# Minibinder designs against a YpoC-like domain-containing protein

The target was a YpoC-like domain-containing protein from Bacillaceae.

Target sequence: MSESIKPWESPEESVSTLLEQWSSLNEELHILFEKRAQKEAKPVMEKGINLFIDFLHWSNEKPVDSTTEIDFAGFKTKPVNIGERLDFIIARPTLFQSYMQLAELFIEQEKGFKKALAIKKLKK

Starting binder sequence: SKVVKKIIQFLKNLVPLFEDLFEALDEYSKTSSKERRKDLLETIRRVIGQIIRTHEALIQYIKDVENGNN

Every structure and every effect on binding described here came from computation, not from experiment.

Design 1. The starting binder, the first baseline, received three replacements: Glu19 to Lys, Asp39 to Glu and Thr43 to Ile. Glu19 had formed a salt bridge with target Arg36, Asp39 had formed one with target Arg92, and Thr43 had touched target Phe88 and hydrogen-bonded to Arg92. Given these changes, the variant was expected to fall far short of the baseline in binding. It could not be placed reliably on the target. Lys19 may have repelled Arg36, but no single replacement could be blamed.

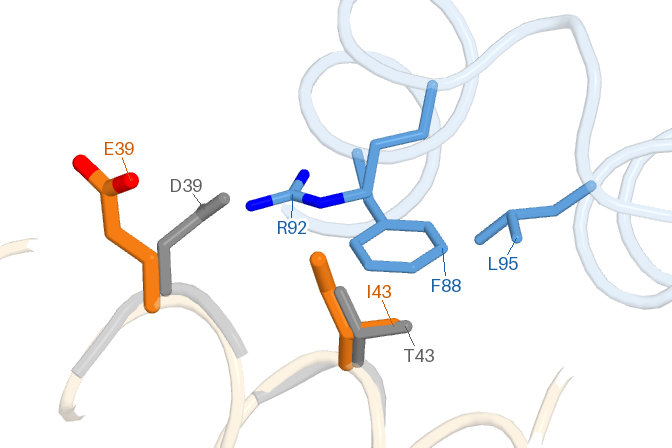
Thr43 to Ile and Asp39 to Glu, overlaid on the baseline pose near target Phe88, Arg92 and Leu95, with old side chains gray, new ones orange and target residues blue. Each close-up shows one of several predicted models, with close polar atoms joined by dashes; the description keeps to bonds found in a majority of the models.

Design 2. Gly68, in a loop at the binder's C-terminal end, was changed to Asp. The glycine had made no lasting contact with the target. Swapping in Asp was predicted to leave a much weaker binder, and its position on the target was uncertain. The contacts offered no explanation.

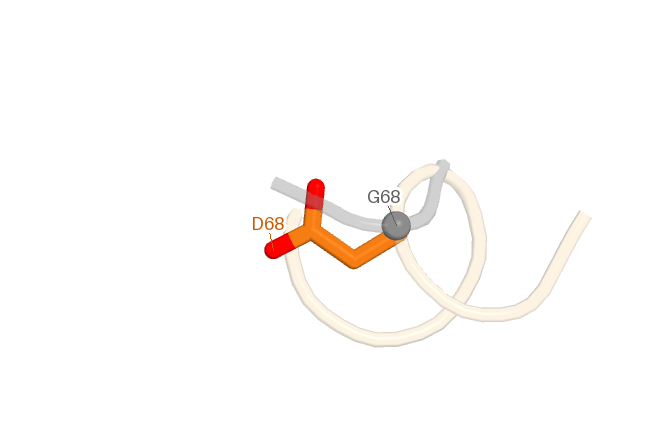
Gly68 to Asp, overlaid on the baseline pose, with no target residue near enough to draw.

Design 3. The replacements were Glu19 to Arg, Asp39 to Leu and Arg53 to Lys. The old residues had formed salt bridges with target Arg36, Arg92 and Glu104, respectively. The computed effect on binding was strongly unfavorable, and no dependable complex emerged. As in design 1, a positive charge at position 19 may have suited Arg36 poorly, although again it was not tested alone.

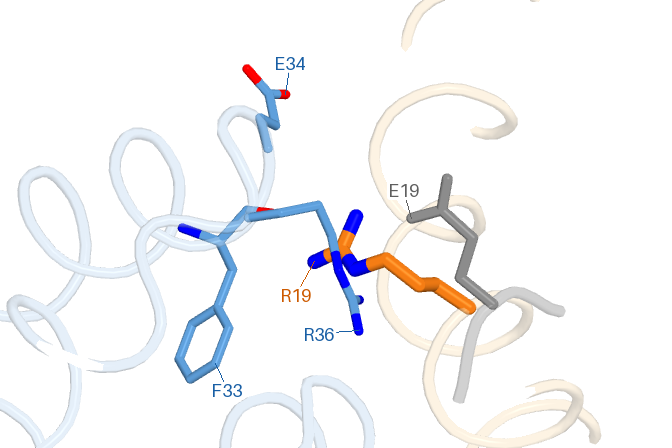
Glu19 to Arg, overlaid on the baseline pose beside target Phe33, Glu34 and Arg36.

Design 4. Glu42, on the binder's second helix, became Lys. It had rested against target Phe88 and paired with target Arg92. The Lys42 variant was predicted to be far less able to bind, and it had no well-defined placement. Reversing the charge probably turned attraction to Arg92 into repulsion.

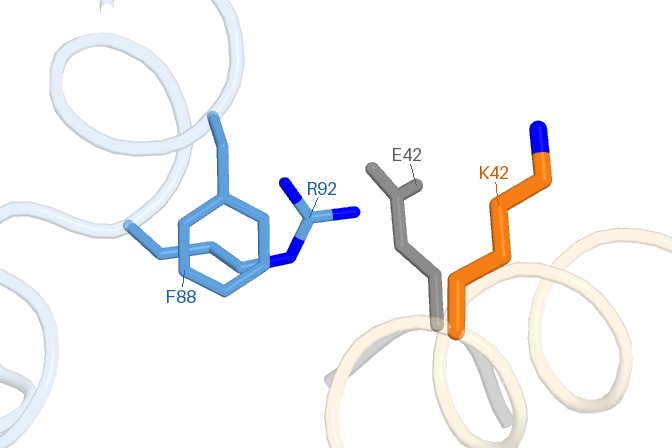
Glu42 to Lys, overlaid on the baseline pose beside target Phe88 and Arg92.

Design 5. Binder Asp39, the other salt-bridge partner of target Arg92, became Met. Given this replacement, the variant was expected to bind far more weakly than the baseline. Methionine cannot form a salt bridge, but with no trustworthy model of the complex, it was unclear whether that was the cause.

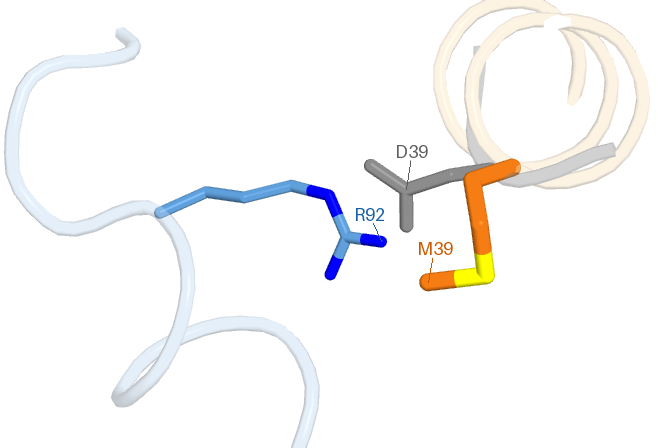
Asp39 to Met, overlaid on the baseline pose beside target Arg92.

Design 6. Arg53, on the binder's second helix, was changed to Pro. It had formed a salt bridge with target Glu104. Swapping in Pro was predicted to leave a roughly equally good binder, and the baseline was kept. Pro53 made no persistent target contact. Binder Lys12 picked up target Glu34, while binder Asn13 shifted its packing from target Phe96 to Met100. The salt bridge seemed dispensable, perhaps because those contacts compensated.

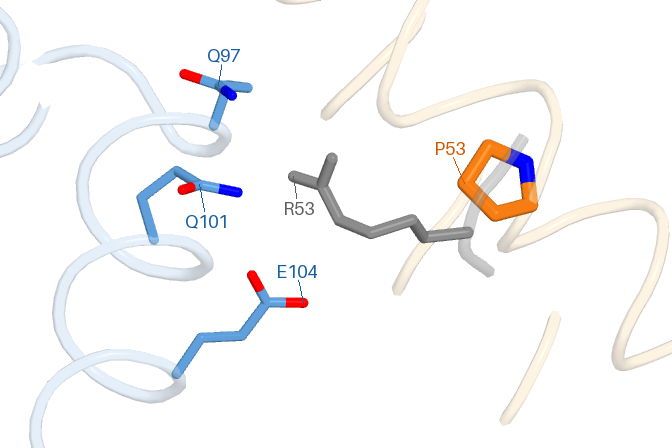
Arg53 to Pro, with target Gln97, Gln101 and Glu104.

Design 7. The replacements were Leu17 to Met, Glu23 to Ala and Glu42 to Arg. Leu17 had lain against target Phe96, Gln97 and Met100, Glu23 had paired with target Arg36, and Glu42 had contacted target Phe88 and Arg92. The modelled effect on binding was highly unfavorable, with no credible bound arrangement. Arg42 repeated the charge reversal of design 4, which may have been enough, though the other changes could have contributed.

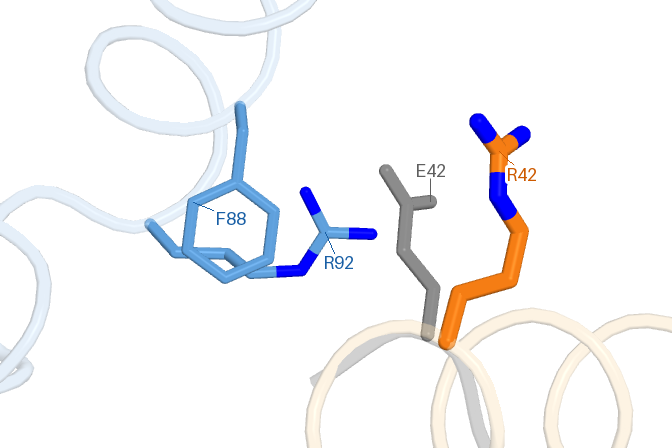
Glu42 to Arg, overlaid on the baseline pose beside target Phe88 and Arg92.

Design 8. This design combined Pro16 to Tyr, Thr43 to His and Arg53 to Tyr. Pro16 had touched target Phe96 and made a backbone hydrogen bond to target Arg36. Thr43 had contacted target Phe88 and Arg92, and Arg53 had paired with target Glu104. The variant was predicted to be much less able to bind, and its location on the target was unresolved. Three bulky, rigid aromatic side chains may have been hard to accommodate, but their effects could not be separated.

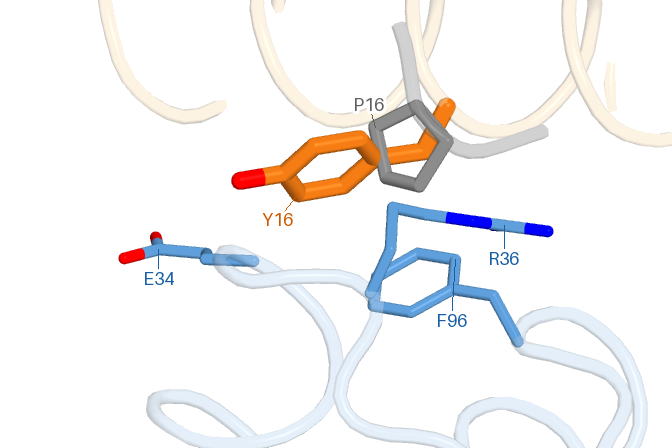
Pro16 to Tyr, overlaid on the baseline pose beside target Glu34, Arg36 and Phe96.

Design 9. The replacements were Leu17 to Ile, Glu42 to Leu and Arg46 to Thr. Leu17 had packed against target Phe96, Gln97 and Met100. Glu42 and Arg46 had both touched target Phe88, with Glu42 also pairing with Arg92. Given these changes, the variant was expected to fall short of the baseline in binding. Ile17 kept Phe96 and Met100 but lost Gln97, Leu42 only grazed Phe88, and Thr46 still lay against it. Binder Asn13 also lost its hydrogen bond to target His30. The missing salt bridge and thinner packing were both plausible causes.

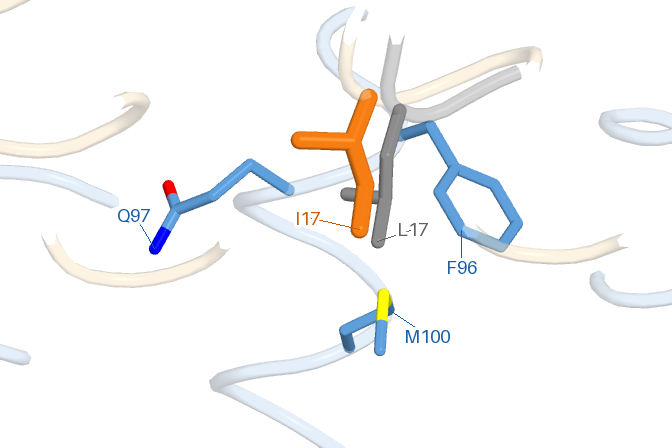
Leu17 to Ile, with target Phe96, Gln97 and Met100.

Design 10. Gln50, on the binder's second helix, became Gly. It had packed against target Gln97 and Met100 and hydrogen-bonded to target Glu104. Swapping in Gly was predicted to leave a far weaker binder, for which no convincing complex was found. Removing the side chain probably cost both kinds of contact, and glycine also tends to destabilize helices.

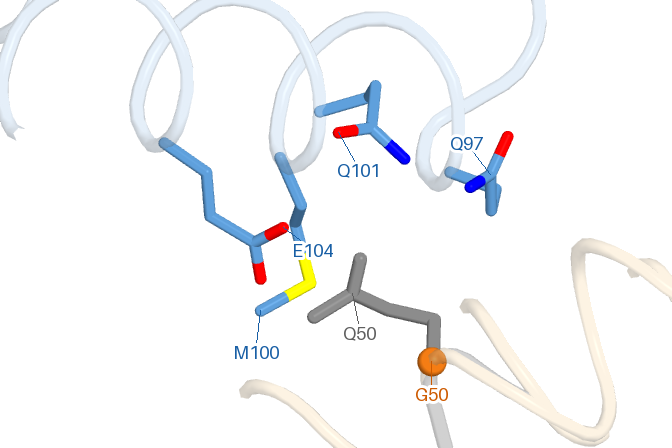
Gln50 to Gly, overlaid on the baseline pose beside target Gln97, Met100, Gln101 and Glu104.

Design 11. The replacements were Asp20 to Glu, Asp39 to Asn and Arg53 to Glu. Asp20 had paired with target Arg36, touched target Leu95 and Phe96, and hydrogen-bonded to the backbone of Phe96 and Gln97. Asp39 and Arg53 had paired with target Arg92 and Glu104, respectively. The computed effect on binding was strongly unfavorable, and the binder's placement was unreliable. Glu53 would have faced a like charge, but the other replacements disturbed polar contacts too.

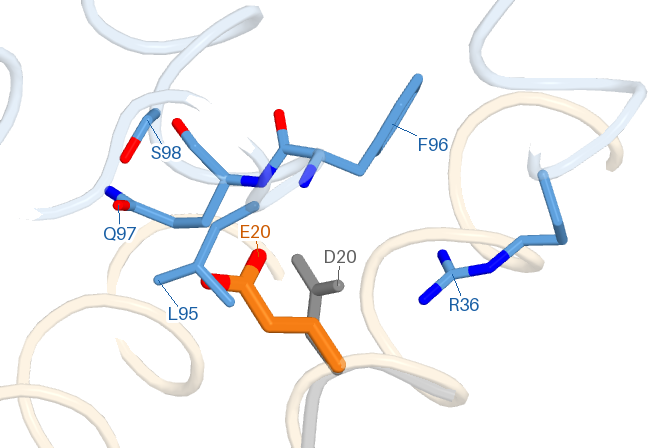
Asp20 to Glu within the triple variant, overlaid on the baseline pose beside target Arg36, Leu95, Phe96, Gln97 and Ser98.

Design 12. Asp20 to Glu was made alone, at the first-helix position that had contacted target Arg36, Leu95 and the Phe96–Gln97 backbone. The Glu20 variant was predicted to be far less able to bind, again without a dependable complex. The charge was unchanged, so length was the likely problem: an extra methylene could push the carboxylate out of register with the target backbone. This replacement alone could have accounted for design 11.

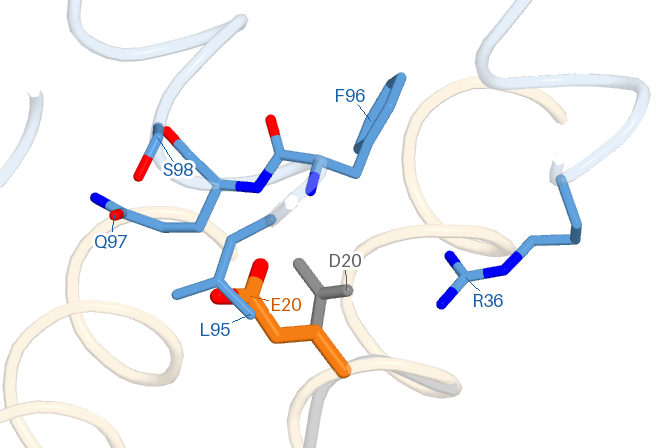
Asp20 to Glu alone, overlaid on the baseline pose beside target Arg36, Leu95, Phe96, Gln97 and Ser98.

Design 13. The second helix received Leu40 to Ile, Thr43 to Ile and Thr54 to Leu. Leu40 had made no lasting target contact, Thr43 had touched target Phe88 and hydrogen-bonded to target Arg92, and Thr54 had only brushed target Met100. Given these replacements, the variant was expected to surpass the baseline in binding, and it became the new baseline. Ile43 packed against Phe88, Arg92 and target Leu95, Leu54 settled against Met100, and Ile40 stayed out of contact. Binder Asn13 reached Met100, and binder Glu19 and Glu23 gained hydrogen bonds with target Arg36 and Gln38, respectively. Binder Asp39 lost its salt bridge, which was therefore apparently not essential. Added nonpolar packing probably helped, though no replacement could be credited alone.

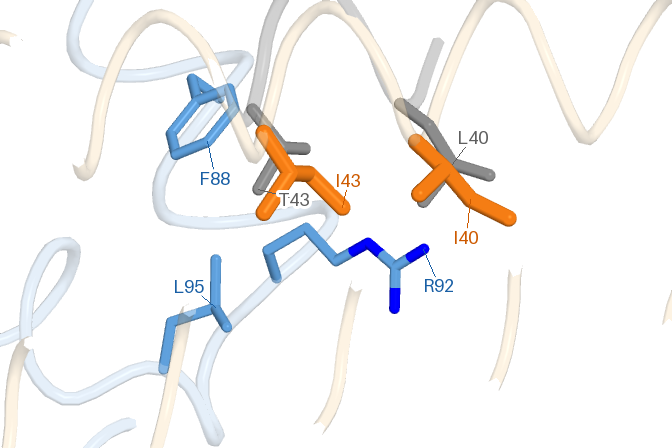
Thr43 to Ile and Leu40 to Ile, with target Phe88, Arg92 and Leu95.

Design 14. Leu17, on the first helix of the new baseline, became Tyr. It had nestled against target Phe96, Gln97 and Met100. Swapping in Tyr was predicted to leave a much weaker binder, with no clear position on the target. The large ring and its hydroxyl probably did not fit a space that suited leucine.

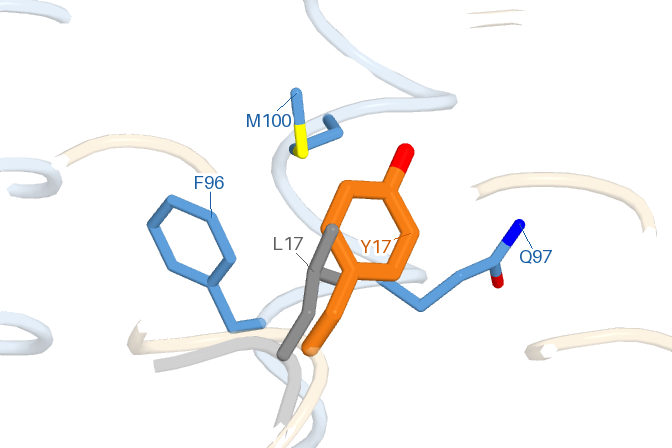
Leu17 to Tyr, overlaid on the baseline pose beside target Phe96, Gln97 and Met100.

Design 15. Pro16, also on the first helix, became Met. It had touched target Phe96 and made a backbone hydrogen bond to target Arg36. The modelled effect on binding was favorable, and Met16 was carried forward. It packed against target Phe33, Glu34, Arg36 and Phe96. Binder Gln9 gained hydrogen bonds to target His30 and Glu34, and binder Gln50 gained one to target Gln97. Binder Asn13 lost Met100, and binder Glu19 lost its packing and backbone hydrogen bond with Arg36. The long, flexible side chain probably filled a patch that proline could not span, and it may have adapted better than the tyrosine in design 8.

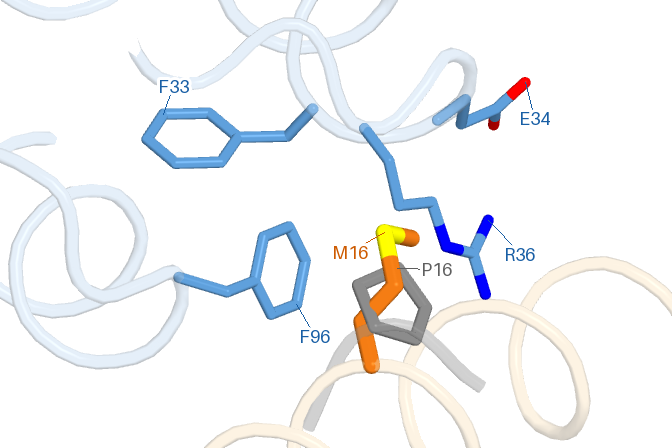
Pro16 to Met, with target Phe33, Glu34, Arg36 and Phe96.

Design 16. Arg46, which had lain against target Phe88 from the binder's second helix, became Ala. The Ala46 variant was predicted to be better able to bind and became the baseline. Alanine still touched Phe88, while the salt bridge from binder Glu42 to target Arg92 and the packing of binder Ile43 against target Leu95 were re-established. Removing a long, positive side chain near Arg92 may have let these neighbors settle. Thr46 had also kept Phe88 in design 9, but the accompanying changes obscured its effect.

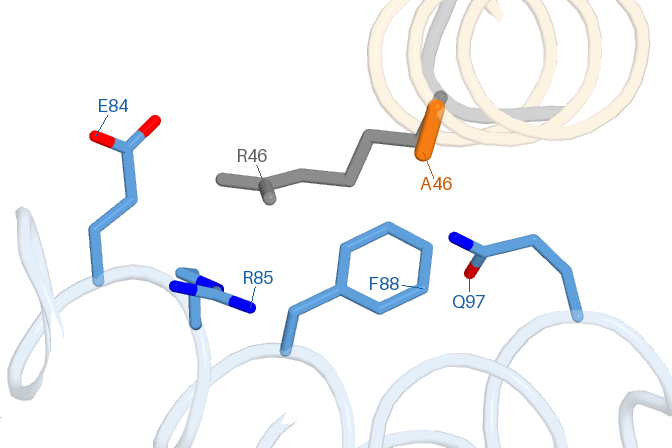
Arg46 to Ala, with target Glu84, Arg85, Phe88 and Gln97.

Design 17. Binder Arg53, still paired with target Glu104, was changed to Tyr. Given this replacement, the variant was expected to bind less well than the baseline, which was kept. Tyr53 hardly reached Glu104, and binder Gln50 moved its hydrogen bond from target Gln97 to Gln101. Since Pro53 had been tolerated on the starting binder, the lost salt bridge was an incomplete explanation. The ring may also have disturbed Gln50.

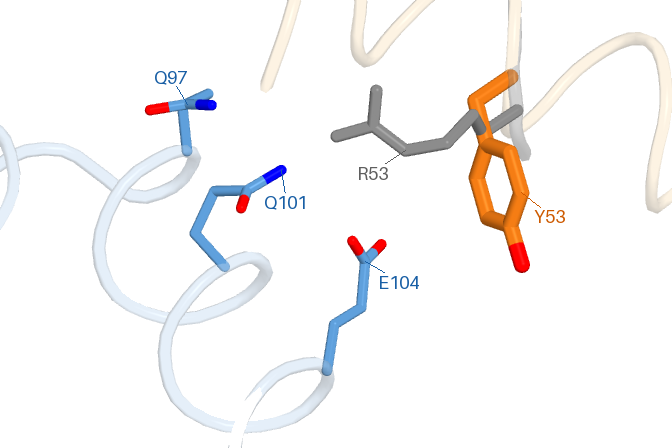
Arg53 to Tyr, with target Gln97, Gln101 and Glu104.

The best overall was design 16, which carried Pro16 to Met, Leu40 to Ile, Thr43 to Ile, Arg46 to Ala and Thr54 to Leu. It was predicted to bind far better than the starting binder, with a confidently modelled interface.

Final binder sequence: SKVVKKIIQFLKNLVMLFEDLFEALDEYSKTSSKERRKDILEIIRAVIGQIIRLHEALIQYIKDVENGNN

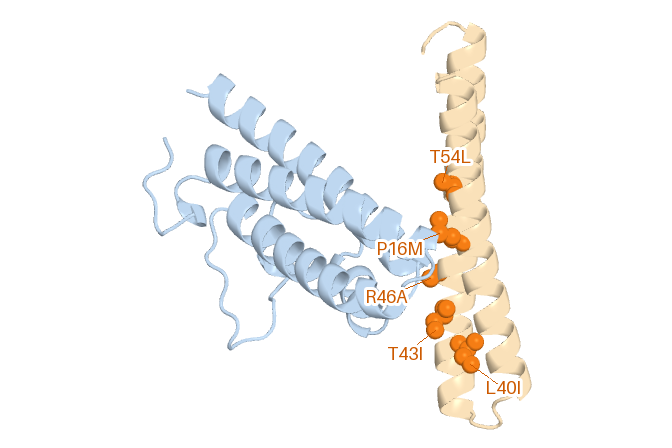
The final complex, with the target pale blue, the binder pale orange and side chains that differ from the start as orange spheres.

On the binder's first helix, the predictions favored a flexible nonpolar Met16 across target Phe33 and Phe96, Leu17 against Phe96 and Met100, and a short Asp20 hydrogen-bonded to the target's Phe96–Gln97 backbone. Binder Gln9 and Asn13 supplied hydrogen bonds to target His30, and Glu19 supplied an acid for target Arg36.

On the second helix, they favored an acidic Glu42 facing target Arg92, a small Ala46 against target Phe88, and a polar Gln50 reaching target Gln97 and Glu104. A nonpolar Ile43 covered Phe88 and Leu95, although its benefit was seen only together with Ile40 and Leu54. The salt bridges from binder positions 39 and 53 appeared less essential, yet replacing those residues never helped.

The predictions argued against positive charge at binder position 42 and possibly 19, a longer acid at 20, tyrosine at 17 or 53, and glycine at 50. They also disfavored Met39 and Asp68, for reasons the contacts did not establish.